The target is a Uma2 family endonuclease from an unclassified Moorena, possibly just one domain of it: MPRLPIYSRLGVPEIWCYDSGKLTIYLLQEGEYVEQAKSRVFPELPIQELPSLIERHRADGRRAIRRTVRDWARNYF

The starting binder is a nanobody, numbered straight along its chain: QVQLVESGGGLVQPGGSLRLSCAASGFTMANHILSWVRQAPGEGFEWVSSISSSGFEFDGDSAKGRFTTSRDDAKNTLYLQMSNLQPEDTGVYYCATIIIDPDGGLIISWGQGTQVTVSS

Computed backbone of the complex, before any changes:
């Protein structure tokens, strides 16, 4: 299954990882990443809407997913 | 390459003021939401504020009434004006944004932080 790339640098406060229909957020705590339910950096963004958007458009291909994520982002940015 | 560089931190006495800057490069800041986040020694990360692409500010509890977040998209720079600083405001302050890559992925870009120390 293809993954959407979610990149982060070592030492950053928060990482978003999307895999197999699940969005997982990791927050850096004392040198270790700890799983969180919500973003602490962008608490105003409903990022847990993304899994259903992505999976709804998976059969339509990567370009359709890209367009949907971009349009979703525009509603909240 | 996308880069965020915070500056303006320093040592200040209680009740003092500081203005932090976050210089963005490698992308145009317009149309991006940006946040300020801080971490005190031995503590978790605390959201300070966010500012929408249209300039609407969302403040965390620690920022309300004391901090103002602004953006100057022409200078590709985010600001945090802090006033009435207290020892509890001591920490490293980071700016962050979300980059939407051409493939539809979301990438969080972070600065390395700037130290703010409030002590007498």
């Amino acid at each position: 299954m293809p993954r959407l790339p979610i990149y982060s640098r070592l030492g950053v406060p928060e990482i978003w990882c999307y895999d197999s229909g699940k969005l997982t957020i990791y927050l850096l705590q004392e040198g270790e990443y700890v799983e969180q339910a919500k973003s602490r950096v962008f608490p105003e963004l409903p990022i847990q809407e993304l899994p259903s958007l992505i999976e709804r458009h998976r059969a339509d291909g990567r370009r359709a997913i890209r367009r949907t994520v971009r349009d979703w982002a525009r509603n909240y940015f | 390459q996308v880069q965020l560089v915070e500056s303006g931190g320093g040592l200040v006495q209680p009740g003092g003021s500081l203005r932090l800057s976050c210089a963005a490069s490698g992308f145009t800041m317009a149309n991006h939401i940006l946040s300020w986040v801080r971490q005190a020694p031995g503590e978790g990360f605390e959201w300070v504020s966010s500012i929408s692409s249209s300039g609407f500010e969302f403040d965390g509890d620690s920022a309300k009434g004391r901090f103002t977040t602004s953006r100057d998209d022409a200078k590709n720079t985010l600001y945090l004006q802090m006033s009435n600083l207290q020892p509890e405001d001591t920490g490293v302050y980071y700016c962050a944004t979300i980059i939407i890559d051409p493939d539809g992925g979301l990438i969080i870009s972070w600065g390395q932080g700037t130290q703010v120390t409030v002590s007498s």

The site combines a greasy patch around the target's W16, V41, F42 and F77 with charged neighbors such as E44 and R66. The nanobody starts with I33 and S35 of CDR1 against F42, CDR2 reaching E44 and F77, and I98, L106 and I108 of CDR3 on W16. Its framework residue W110 covers the target's V12 to E14. All structures and outcomes here come from a model's predictions, and none has been checked by experiment.

Round one tries T97→L in CDR3, and the result is a poorer predicted binder. The threonine only grazes the target's F42, and with leucine the model cannot place the nanobody confidently. Threonine's branched shape suits a strand, so it may be supporting the base of the loop.

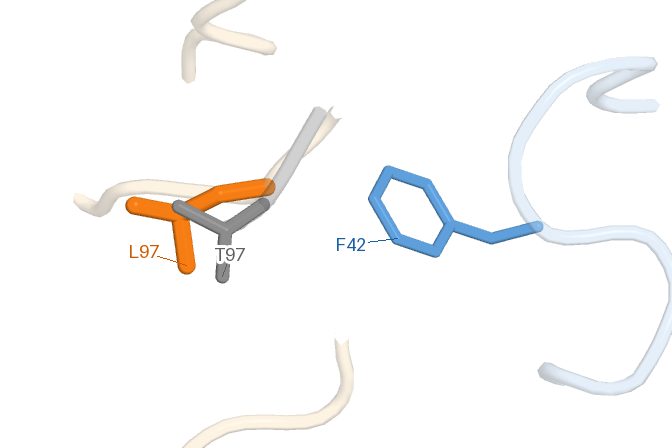
T97→L is overlaid on the earlier pose near the target's F42, with the old side chain gray, the new one orange and the target blue. These views use one predicted model apiece and draw its polar contacts as dashes; the description keeps to bonds found in a majority of the models.

Round two makes I100→V, also in CDR3, and the design is more likely to bind, by the model. Isoleucine merely brushes the target's A73 and F77, whereas valine packs against F77. Being one carbon smaller may let it settle more neatly beside the ring. This design becomes the current lead.

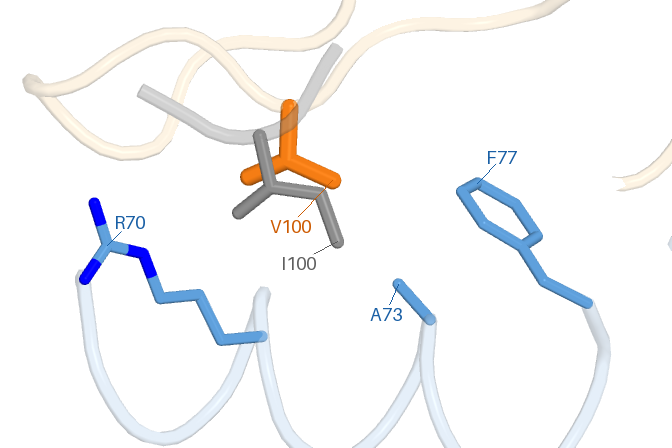
I100→V is shown with the target's R70, A73 and F77.

Round three swaps I98→L in the same loop, giving a poorer predicted binder. Isoleucine rests on the target's W16, F42 and F77, while the leucine version has no reliable pose. The two are equally large and greasy, which suggests that this aromatic cluster cares where the side chain branches.

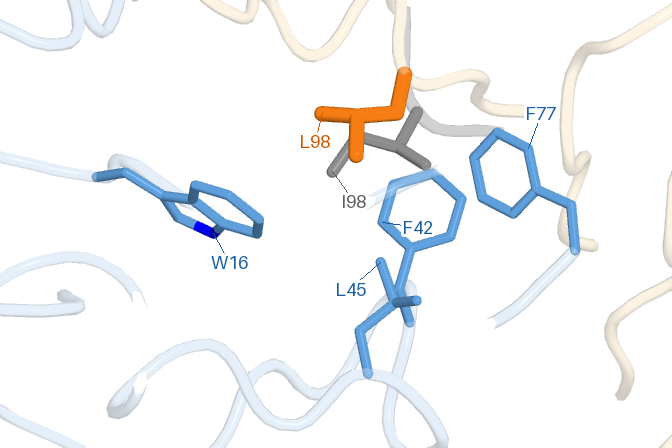
I98→L is shown among the target's W16, F42, L45 and F77.

In round four, D101→N in CDR3 leaves the nanobody less likely to bind, by the model. The aspartate has no consistent contact with the target, yet removing its charge leaves the pose uncertain. The contacts do not explain this one.

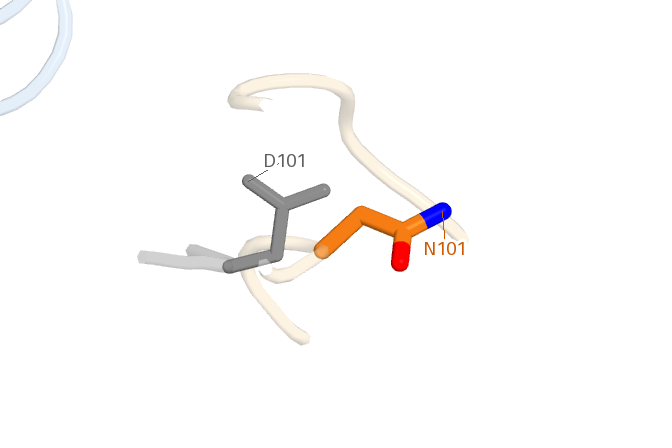
D101→N is overlaid on the earlier pose, with no target residue near enough to draw.

Round five brings S35→T in CDR1 and a poorer predicted binder. Serine hydrogen-bonds to the backbone of the target's V41 and sits against V41 and F42. Threonine keeps the hydroxyl, but the model finds no dependable placement, perhaps because the extra methyl crowds this close approach.

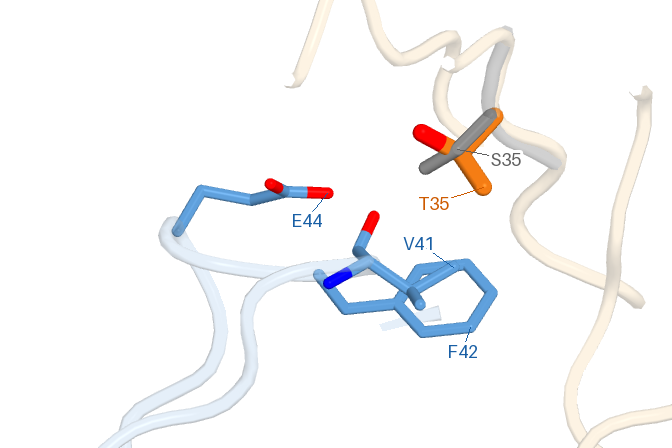
S35→T is overlaid on the earlier pose beside the target's V41, F42 and E44.

Round six repeats T97→L, now with V100 in place, and it is a far poorer predicted binder than the current lead. Once more, a light touch on the target's F42 gives way to an uncertain pose.

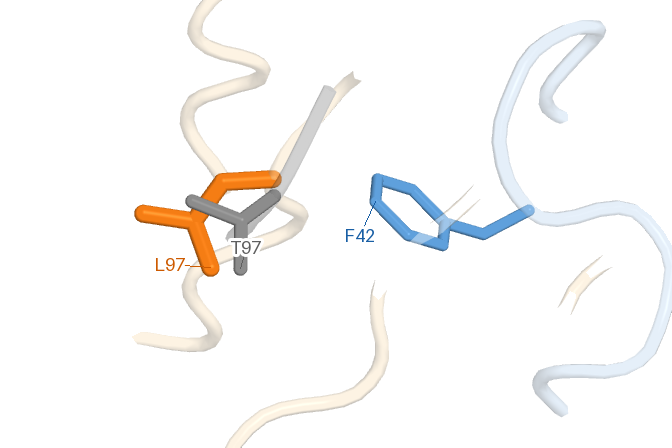
T97→L is again overlaid on the earlier pose next to the target's F42.

Round seven tries I108→L in CDR3, which makes the design far more likely to bind, by the model. Leucine keeps isoleucine's packing on the target's E14, W16 and F42 and adds V41, plausibly because it branches farther from the backbone.

The whole pose shifts too. The binder's N31 comes to rest on the target's R70, and its S52 and F58 on F77. Meanwhile the binder's I33 and S50 lose their packing and hydrogen bond, respectively, with E44, and S53 loses its backbone bond to F77. The benefit may come from this reseating as much as from the leucine's own contacts. This is now the current lead.

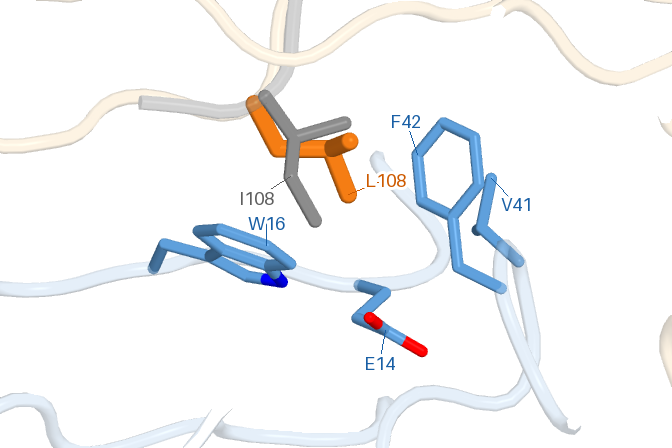
I108→L is shown with the target's E14, W16, V41 and F42, the old binder laid onto the new pose.

Round eight puts L34→K into CDR1, producing a far poorer predicted binder. Leucine has only glancing contact with the target's F42, and lysine leaves the model unsure of the pose. This position usually points into a nanobody's core, where a charge would probably be disruptive.

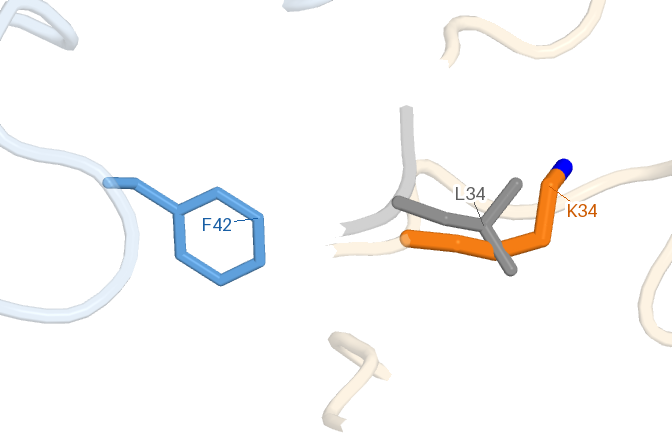
L34→K is shown near the target's F42.

Round nine pairs S53→D with F58→I, both in CDR2, and together they give a better predicted binder. Serine hardly reaches the target's R74, while aspartate forms a salt bridge with it and packs on both R70 and R74, a natural match for two positive side chains. Isoleucine covers the target's E44 and F77, as phenylalanine does.

Elsewhere, the binder's N31 gains hydrogen bonds to R66 and R70, and H32 gains one to R66, though its I33 and V100 come off the target's L45 and V69. The salt bridge is a tempting explanation, but neither swap is tested alone. Both pass into the current lead.

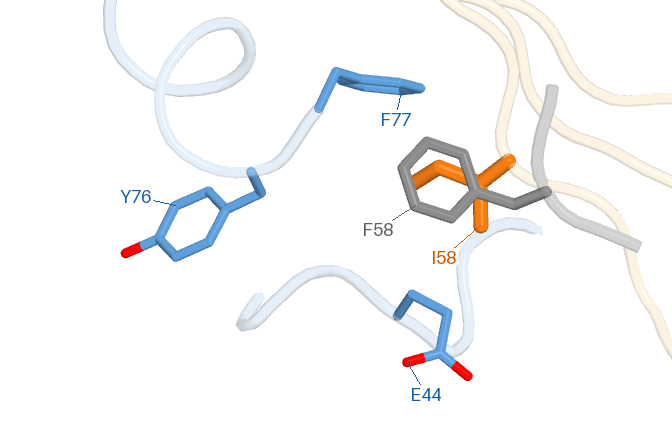
F58→I is shown with the target's E44, Y76 and F77.

With A96→I at the base of CDR3, round ten yields a design far less likely to bind, by the model. Alanine skims the target's V41 and F42. Isoleucine does pack on V41, as the binder's F45 now does, but N31 and H32 lose their hydrogen bonds to the target's R66. The added bulk may lever CDR1 away from that helix.

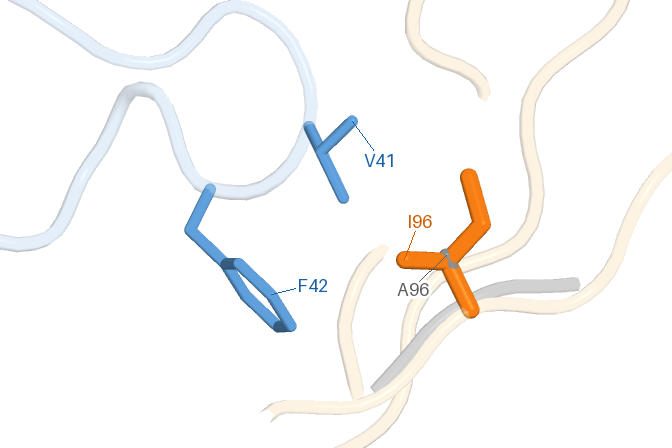
A96→I is shown beside the target's V41 and F42.

Round eleven makes V100→Y, a far poorer predicted binder. In the current lead, valine packs on the target's I65 and R66 and bonds through its backbone to R62. Tyrosine holds no lasting contact, and the binder's N31, H32 and I98 all lose bonds to R66. Along with round two, this suggests that position 100 suits a compact side chain.

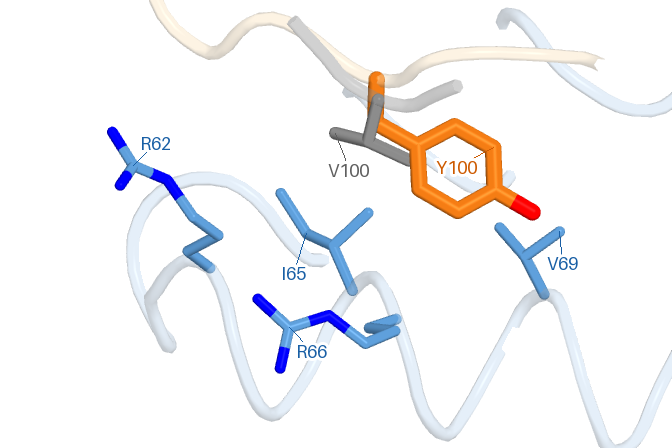
V100→Y is shown with the target's R62, I65, R66 and V69.

Round twelve combines F56→H in CDR2 with P102→T in CDR3, and the design is about as likely to bind as before, by the model. Either ring at 56 just grazes the target's F77. Threonine sits more loosely on R62 than proline does, while the binder's F45 picks up the target's E14, L27 and R40. The swaps could each be harmless or could cancel out, and neither is kept.

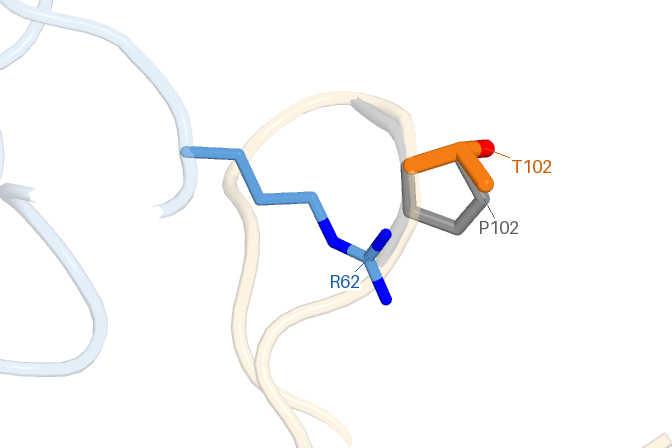
P102→T is shown next to the target's R62.

Round thirteen joins N31→Q in CDR1 to D103→P in CDR3, and the pair makes a far poorer predicted binder. Asparagine bonds to the target's R70 and, through its backbone, to R66, but the longer glutamine only brushes R70. Proline, which has no backbone NH and restricts the loop's shape, loses aspartate's backbone bond to the target's R58. The binder's H32 also leaves R66 and S35 stops packing on F42, despite a new salt bridge from D53 to R70. Either swap, or both, could be responsible.

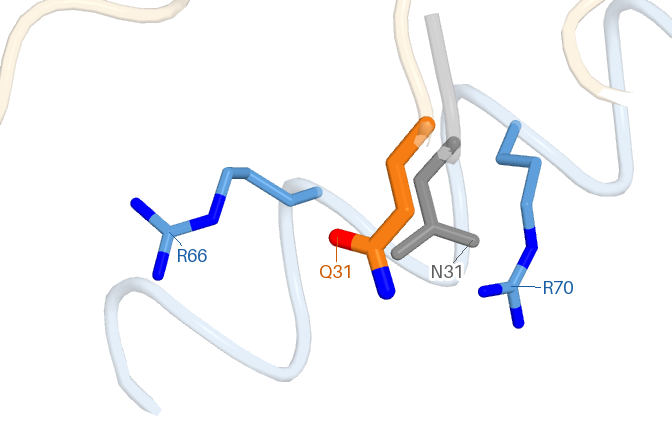
N31→Q is shown with the target's R66 and R70.

Round fourteen tries I58→L in CDR2, with essentially no change as a predicted binder. Both side chains pack on the target's E44 and F77, so branching seems to matter little here. The current lead keeps isoleucine.

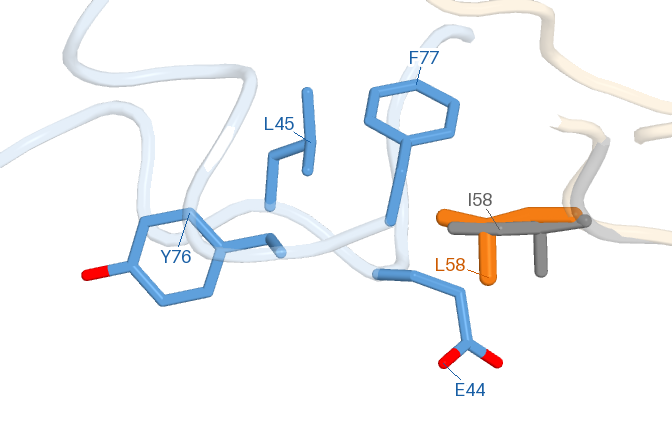
I58→L is shown among the target's E44, L45, Y76 and F77.

In round fifteen, G105→L in CDR3 makes the nanobody far less likely to bind, by the model. Glycine lightly touches the target's Y18 and R58. Leucine packs on Y18, but the bonds from the binder's N31, H32 and I98 to R66 disappear. The loop may need glycine's flexibility or small size to lie along the target.

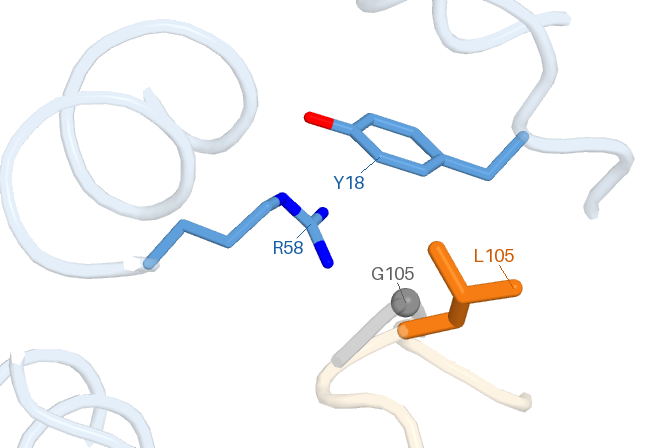
G105→L is shown near the target's Y18 and R58.

Round sixteen swaps I58→Y and gives a far poorer predicted binder. Tyrosine still packs on the target's F77 and adds a hydrogen bond to its backbone, but gives up E44. The binder's V100 gains contact with V69, while N31 and H32 lose their bonds to R66, and N31 its bond to R70. Since phenylalanine reaches both E44 and F77 from here, the hydroxyl may be what pulls the fit out of line.

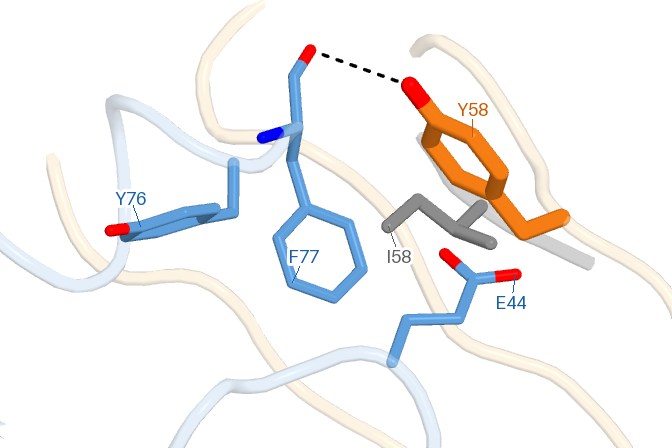
I58→Y is shown with the target's E44, Y76 and F77.

The best design overall comes from round nine and carries S53→D, F58→I, I100→V and I108→L. It is a far better predicted binder than the start, with a confidently modelled interface: QVQLVESGGGLVQPGGSLRLSCAASGFTMANHILSWVRQAPGEGFEWVSSISDSGFEIDGDSAKGRFTTSRDDAKNTLYLQMSNLQPEDTGVYYCATIIVDPDGGLILSWGQGTQVTVSS

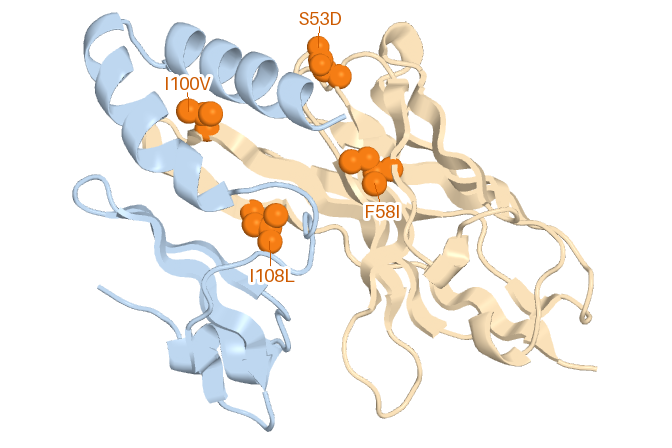
The whole final complex shows the target in pale blue and the binder in pale orange, with the changed side chains as orange spheres.

On the target's W16, V41 and F42 patch, the predictions favor precisely shaped hydrophobic side chains: isoleucine at binder position 98 and leucine at 108, with a small serine at 35 bonding to the backbone. I33, L106 and W110 extend that packing, though no swap tests them. Position 58 takes isoleucine or leucine against the target's E44 and F77, and 100 prefers a compact valine.

Along the target's arginines, the favored design offers polar partners: N31 and H32 for R66, N31 also for R70, D53 for R74, and the CDR3 backbone for R58, R62 and R66. The CDR1 bonds to R66 vanish in several of the largest predicted setbacks, even when a new contact forms elsewhere. The predictions argue against added bulk at binder positions 35, 96, 97, 100 and 105, tyrosine at 58, lysine at 34 and trading D101 for asparagine.